Researcher: The target is a peptidase C39-like domain-containing protein from Mycobacteriaceae, and the binder is a nanobody.

Target sequence: MYGNPDDASRYWVEQSYSDCGLMAVATVVGMVTGDAPTEQDMIELAGNIPSQERPGPIYLPPQPGDDTTDNATAPEDQLRLLKHFGIGATVTNDDIAAAGGIPTGLDALQQYLGTDRKAIVAVNAETIWDQDGDHTEEDHAVVVAAIDSDQQVAYLSDSGTETGAGEQVPLDTFEAGWRASGHALLVTDEPA

Starting design: QVQLVESGGGLVQAEGSLRLSCLVSGDIPRFGTMGWYRQAPGKQREFVARIFFSGRTDYADSVRGRFTISKDNSKKTLYLQMGSLQPEDTAVYYCRLASDDDYWGQGTQVTVSS

The predicted pose of the binder on its target:
């Protein structure tokens, strides 16, 4: 067992908007500090911090009746949100690792979790939820609380589904969903 | 706008105790994390202790069990209680508030004589 599977549900909140990146950050803040900010706290905070990835703030909730607003929160903006709480983190993916950044992939993630570092990954939701689709887009962020290498299971805190508190995903399915982002990973710099 | 002012530094003999204070002027962010860092001559600034908005504390291994960080929100003051002081603890101690920007105090000198 790499990481703590009980953490997968302890700070879980179901998202009310397309704000899975904010909810992943809130869960990590809970795991590190023992007290998670609410969804509304995260929306307010992210609405007042300029994004480094696009014009405007890190997050704006969609207006009633408007589905066209891009609400995705990039890992680099998740890092900025964590900084606000005094939590250092590092972003990596396959390209960053190949260019001399910190490692990513399943073996690296297991080592990070084994040293009590917290992790957010970008995944394809259709793959993780075993739903129909082309399974190509990185459209969801989840917290990986633990990996059981004997049982071949990942334990997730997944704000995007009603059963996402301690969601157990076969490791093959998790890897397939994670591959869609090029193994995009945000990991805390220090043990919790 | 936030300003941090450290006080309570000075000269103390080995095995002694000292309490540092950091007064915060301005509005403390609701989720800000406060901490203490130190810099010995010729060395990099290093982490000593922090207290998260939740009240959870974290310590560098070199001070765990000897130092205690605390805060008093009504007085807008961060404290570092330092016990069992050794000459290796000699440094300038800095107060930090982590939020949208990093805020640092000017530092207070702690000198531990043998």
């Amino acid at each position: 067992m790499y990481g703590n599977p009980d953490d997968a549900s302890r700070y879980w909140v179901e998202q009310s908007y397309s704000d899975c990146g904010l909810m992943a950050v809130a869960t990590v803040v809970g795991m590190v500090t023992g007290d998670a900010p609410t969804e509304q706290d995260m929306i307010e905070l992210a609405g007042n911090i300029p994004s480094q990835e696009r014009p405007g703030p890190i997050y704006l909730p969609p207006q009633p009746g408007d589905d066209t607003t891009d609400n995705a929160t990039a890992p680099e903006d998740q890092l900025r949100l964590l900084k606000h709480f005094g939590i250092g983190a590092t972003v990596t993916n396959d390209d960053i690792a190949a260019a001399g950044g910190i490692p990513t992939g399943l073996d690296a993630l297991q080592q990070y979790l084994g040293t009590d570092r917290k992790a957010i990954v970008a995944v394809n939701a259709e793959t993780i939820w075993d739903q129909d689709g082309d399974h190509t887009e990185e459209d969801h962020a989840v917290v990986v609380a633990a990996i059981d290498s004997d049982q071949q299971v990942a334990y997730l805190s997944d704000s995007g589904t009603e059963t996402g508190a301690g969601e157990q995903v076969p490791l093959d399915t998790f890897e397939a969903g994670w591959r869609a982002s090029g193994h995009a990973l945000l990991v805390t710099d220090e043990p919790a | 706008q936030v300003q941090l002012v450290e006080s309570g530094g000075g000269l103390v003999q080995a095995e002694g105790s000292l309490r540092l204070s950091c007064l915060v002027s301005g509005d403390i962010p609701r989720f800000g994390t406060m901490g203490w860092y130190r810099q010995a001559p010729g060395k990099q600034r290093e982490f000593v202790a922090r207290i998260f908005f939740s009240g959870r504390t974290d310590y560098a291994d070199s001070v765990r069990g000897r130092f205690t960080i605390s805060k008093d929100n009504s007085k807008k003051t961060l404290y570092l209680q330092m016990g069992s002081l050794q000459p290796e603890d000699t440094a300038v101690y800095y107060c930090r508030l982590a939020s949208d920007d990093d805020y640092w105090g000017q530092g207070t000198q702690v000198t531990v004589s043998s």

How does it sit?

Modeller: All structures and binding changes here are computed predictions, not measurements. Numbering runs sequentially along each chain, with no antibody scheme. The binder's F31 in CDR1 and F53 in CDR2 share the target's helical F85, while CDR2 also covers the target's V32 and T33. Binder R30 and R50 form salt bridges with target D41 and E190, and D100 in CDR3 hydrogen-bonds to target H84.

Researcher: Taking that as the baseline, does the binder's F53I mutant outperform it?

Modeller: No, it is predicted to underperform. F53 rests against the target's V29, T33, D35 and F85, and the mutant has no reliable pose. Isoleucine is still hydrophobic, but probably cannot cover the same surface as a flat ring.

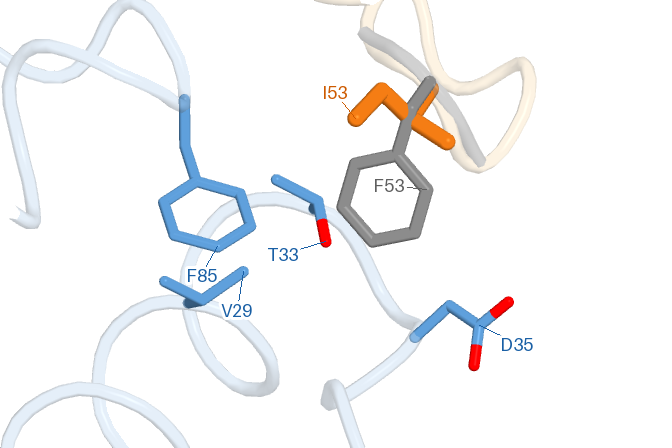
F53I overlaid on the baseline pose near target V29, T33, D35 and F85, with the old side chain gray, the new one orange and target residues blue. The close-ups each come from a single predicted structure, whose polar contacts are dashed; the text follows the consensus of the predictions, so the two can differ.

Researcher: Does D102A damage the interface?

Modeller: Yes, predicted binding suffers. D102 in CDR3 only grazes the target's K83, yet with alanine the placement becomes uncertain. A negative charge near that lysine may help even without close contact.

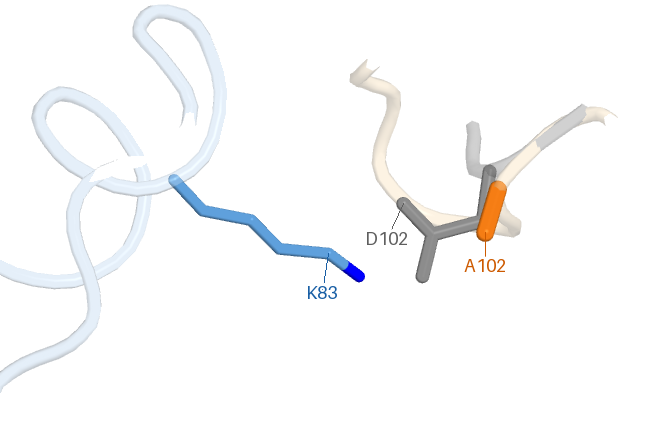
D102A overlaid on the baseline pose beside target K83.

Researcher: What affinity change is expected for F31M with T33S?

Modeller: A decrease, with no dependable pose. The binder's F31 lies against target P37, D41 and F85, and its T33 hydrogen-bonds to the F85 backbone. Flexible methionine may replace the ring poorly, while serine keeps a hydroxyl but loses a methyl. Their effects can't be separated.

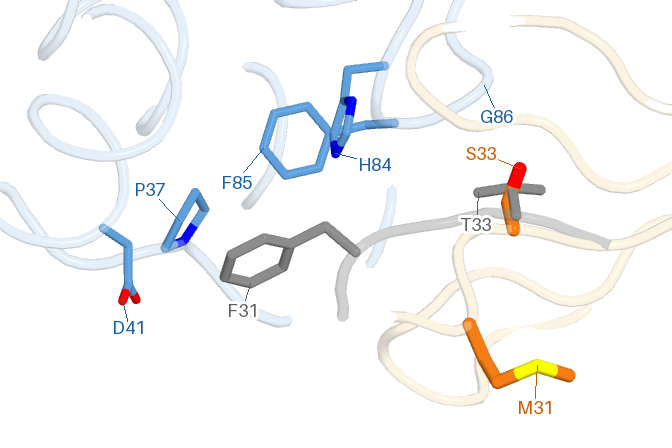
F31M and T33S overlaid on the baseline pose near target P37, D41, H84, F85 and G86.

Researcher: True or false: R50Y with F52W strengthens binding.

Modeller: False; predicted binding gets weaker, and the docking is unresolved. Tyrosine cannot keep R50's salt bridge to target E190, and tryptophan adds bulk where F52 meets target T33. Either could be responsible.

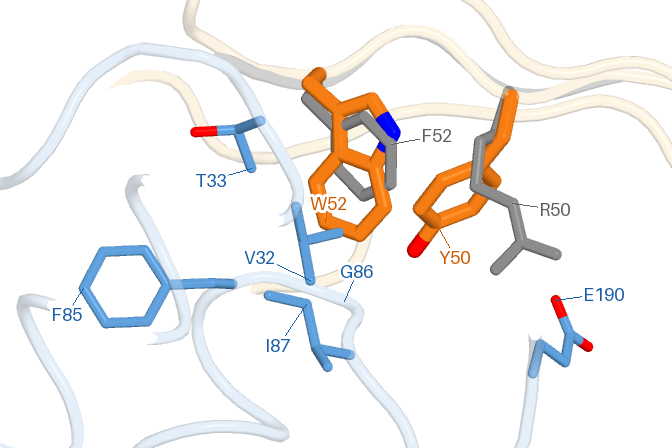
R50Y and F52W overlaid on the baseline pose near target V32, T33, F85, G86, I87 and E190.

Researcher: Does binding get worse or better with F53P and R56K?

Modeller: Worse, the prediction says, and no clear pose emerges. Proline removes the ring at 53 and constrains CDR2. Lysine keeps the charge of R56, which hydrogen-bonds to the backbone of target V32 and A192. I suspect the proline, given F53I, but this pair doesn't isolate it.

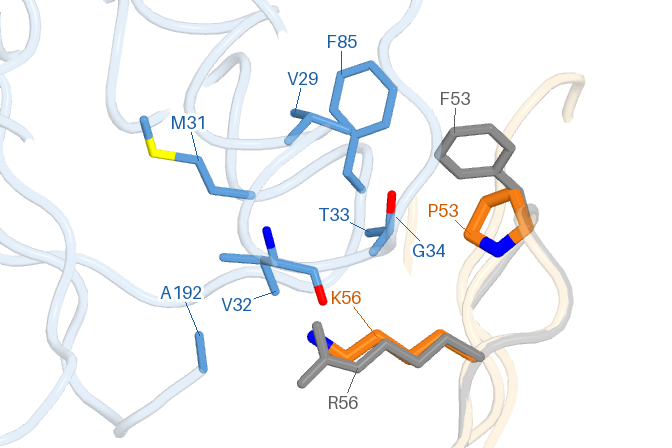
F53P and R56K overlaid on the baseline pose near target V29, V32, T33, F85 and A192.

Researcher: How does S99K affect the thermodynamic favourability of binding?

Modeller: It is predicted to go down. S99 in CDR3 brushes the target's K83 and H84. The mutant can't be placed with confidence, but a long, positive side chain plausibly sits badly near K83.

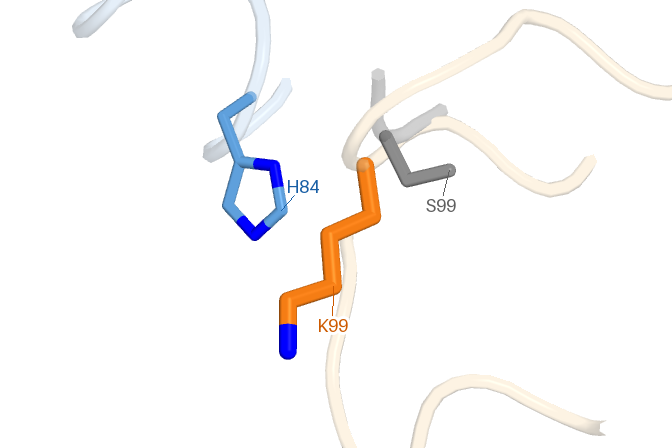
S99K overlaid on the baseline pose beside target H84.

Researcher: Does the G32S mutant outperform the baseline?

Modeller: Yes, it is predicted to, and it becomes the baseline. Glycine and serine at this CDR1 position both make only glancing contact with target H84, but binder R30 gains a backbone hydrogen bond to that histidine. Serine may steady the loop by limiting its flexibility.

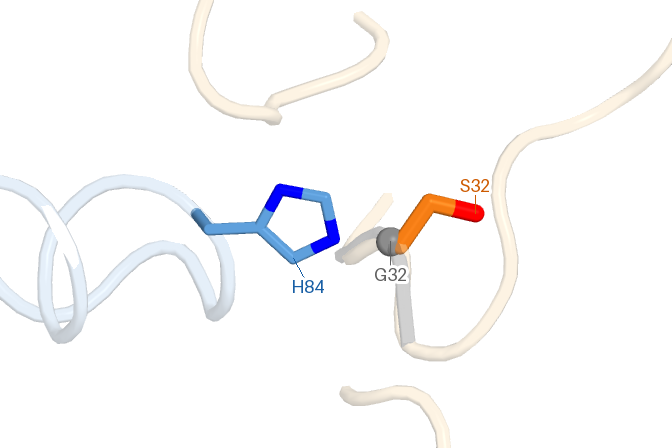
G32S beside target H84.

Researcher: Do S54D and S99N together damage the interface?

Modeller: Yes, predicted binding suffers badly, leaving no trustworthy pose. S54 in CDR2 hydrogen-bonds to the backbone of target T33 and lies against D35, which could repel an aspartate. Asparagine also enlarges position 99 near target K83 and H84, so the blame may be shared.

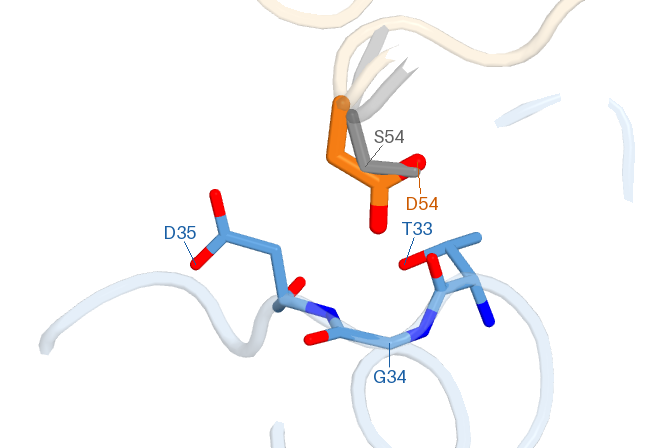
S54D overlaid on the baseline pose near target T33, G34 and D35.

Researcher: What is the expected affinity change for S99M?

Modeller: A decrease, and the binding mode is unclear. Methionine is uncharged, so length, which it shares with lysine, may be the difficulty beside target K83 and H84.

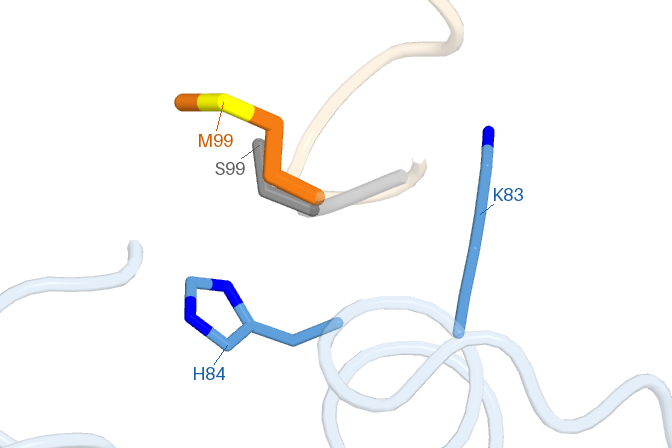
S99M near target K83 and H84.

Researcher: True or false: S99T strengthens binding.

Modeller: True, predicted binding improves, and the substitution is kept. Threonine skims target K83 and H84 just as serine does, but the neighbouring binder D100 gains a salt bridge with target R80. A short, branched side chain may help position CDR3.

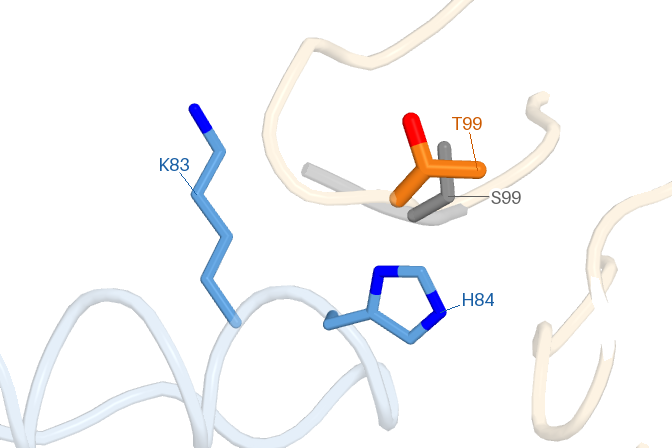
S99T near target K83 and H84.

Researcher: Is binding worse or better with D100E?

Modeller: Better, by prediction, so it joins the baseline. The aspartate touches target I49, forms a salt bridge with R80 and has a backbone hydrogen bond with H84. Glutamate packs against both I49 and R80 and hydrogen-bonds to H84, while binder S54 gains contact with target D35. The extra methylene may improve the fit enough to outweigh the lost salt bridge.

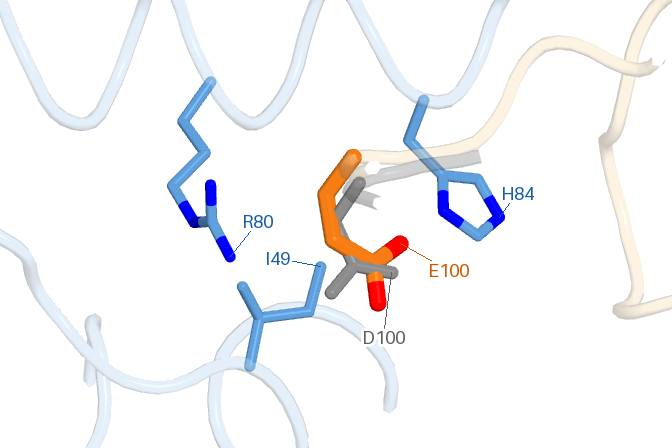
D100E among target I49, R80 and H84.

Researcher: How does F31T with S32G affect the favourability of binding?

Modeller: It drops steeply in the prediction, with no settled pose. Threonine gives up the ring that meets target P37, D41 and F85, and glycine undoes the earlier gain beside H84. Both plausibly contribute.

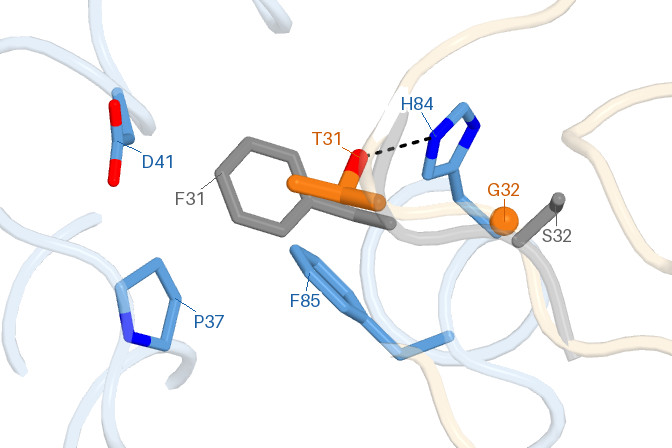
F31T and S32G near target P37, D41, H84 and F85.

Researcher: Does the binder's T33G mutant outperform the baseline?

Modeller: No, it is predicted to underperform by a wide margin and has no firm placement. This CDR1 threonine hydrogen-bonds to the backbone of target F85 and rests on G86. Glycine removes the whole side chain and may loosen the loop.

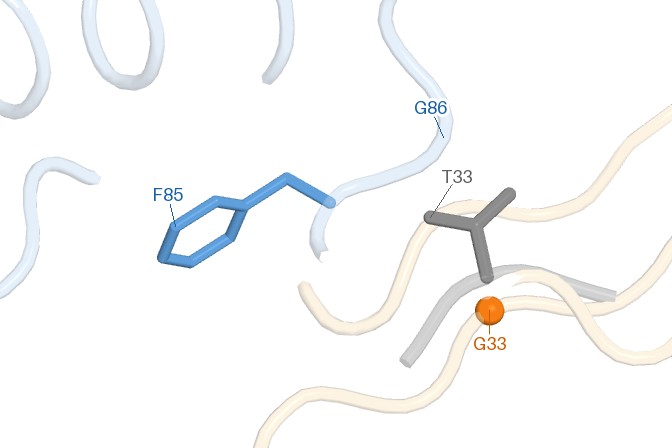
Binder T33G overlaid on the baseline pose near target F85 and G86.

Researcher: Does T33V at that same position damage the interface?

Modeller: Yes, predicted binding suffers heavily, and the pose is again uncertain. Valine is about threonine's size but swaps the hydroxyl for a methyl. That may crowd the target's F85 backbone with a group unable to hydrogen-bond to it.

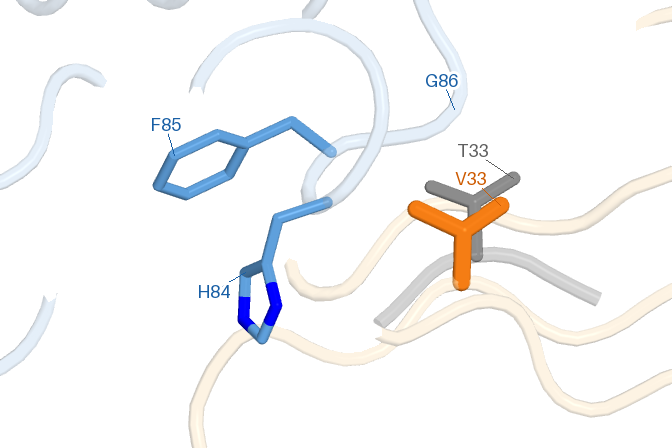
Binder T33V near target H84, F85 and G86.

Researcher: What affinity change is expected for F52S?

Modeller: A large decrease, without a convincing pose. F52 covers the target's V32 and T33, and a small polar serine probably leaves that helical surface exposed.

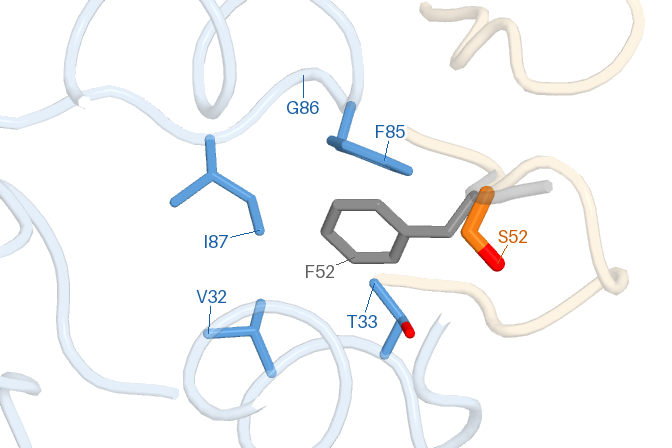
F52S overlaid on the baseline pose near target V32, T33, F85, G86 and I87.

Researcher: True or false: R56Y strengthens binding.

Modeller: False; predicted binding gets much weaker, and the mutant finds no reliable position. R56 lies along target V32 and T33 and hydrogen-bonds to the backbone of V32 and A192. A rigid, neutral ring probably can't reach those backbone atoms as a flexible, positive chain does.

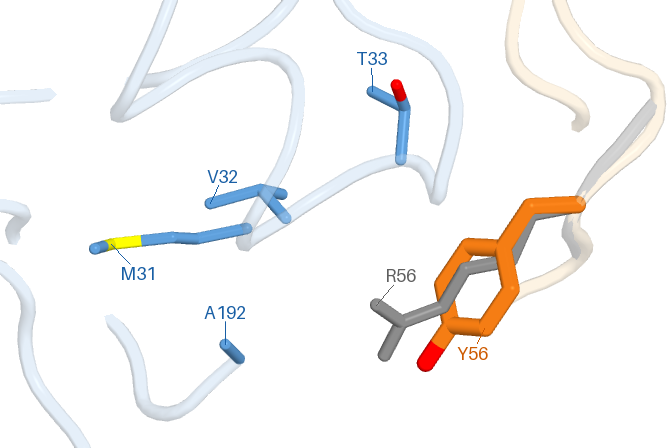
R56Y overlaid on the baseline pose near target M31, V32, T33 and A192.

Researcher: Does binding get worse or better with S54N and R56K?

Modeller: Better, as modelled, and both are carried forward. N54 keeps serine's hydrogen bond to the backbone of target T33 and adds one to D35, which suits a neutral amide. K56 retains the V32 backbone bond and the contact with T33, but loses A192. Elsewhere, binder D102 settles against target K83, while D58 sits near the like-charged target E190. Neither substitution earns the credit alone, though lysine is evidently tolerated here.

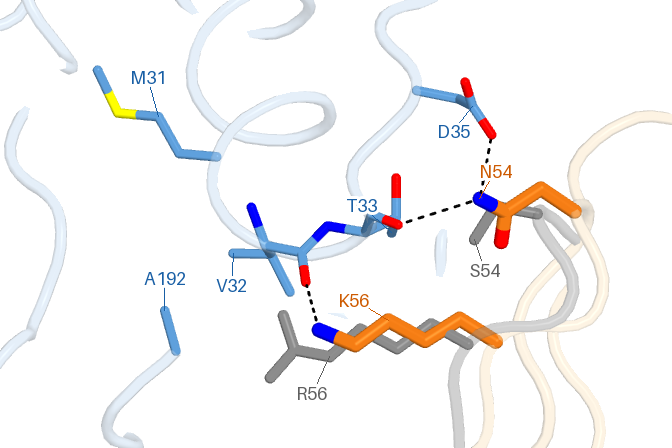
S54N and R56K near target V32, T33, D35 and A192.

Researcher: How does the binder's T33A affect the favourability of binding?

Modeller: It is predicted to go up, and the substitution stays. Alanine gives up the hydrogen bond to target F85 and only lightly touches H84, F85 and G86, so the contacts don't explain the gain. Perhaps a lone methyl avoids both valine's bulk and glycine's flexibility, although those mutants come from a baseline with a different CDR2.

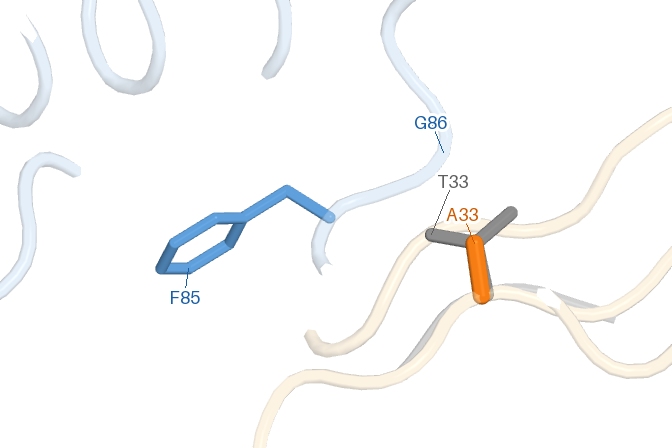
Binder T33A near target F85 and G86.

Researcher: Which design comes out best overall?

Modeller: That one, carrying G32S, T33A, S54N, R56K, S99T and D100E. It has a confidently modelled interface and is predicted to bind far better than the start.

Final design: QVQLVESGGGLVQAEGSLRLSCLVSGDIPRFSAMGWYRQAPGKQREFVARIFFNGKTDYADSVRGRFTISKDNSKKTLYLQMGSLQPEDTAVYYCRLATEDDYWGQGTQVTVSS

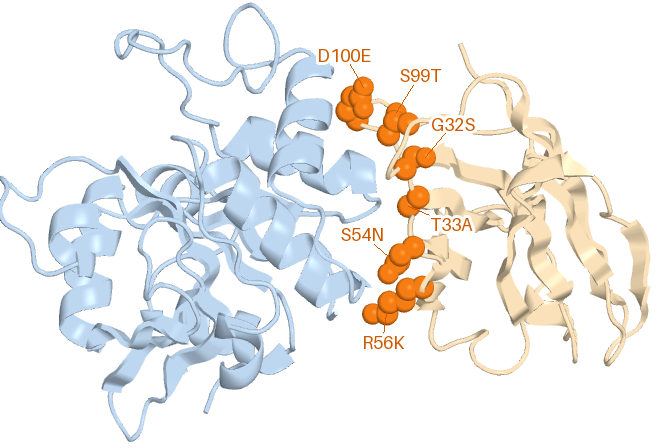
The final complex, with the target pale blue, the binder pale orange and side chains that differ from the start as orange spheres.

Researcher: What does this target want from a binder?

Modeller: The predictions favour phenylalanines at binder positions 31, 52 and 53, covering the target's V29, V32, T33, P37 and F85. Every mutant replacing one fares worse, though only 52 and 53 are changed alone.

Around those rings, they favour complementary charges. In the final model, binder R30 pairs with target D41 and E44, and R50 with E190. In CDR3, E100 packs against target I49 and R80 and hydrogen-bonds to H84, while D101 and D102 form salt bridges with R80 and K83. CDR2 does best with asparagine at 54, facing target D35, together with lysine at 56, reaching the V32 backbone.

Positions that make little contact do best small: serine at 32, alanine at 33 and threonine at 99. The predictions argue against glycine or valine at 33, long side chains at 99, tyrosine at 56, removing the acid at 102 and, less certainly, placing an acid at 54.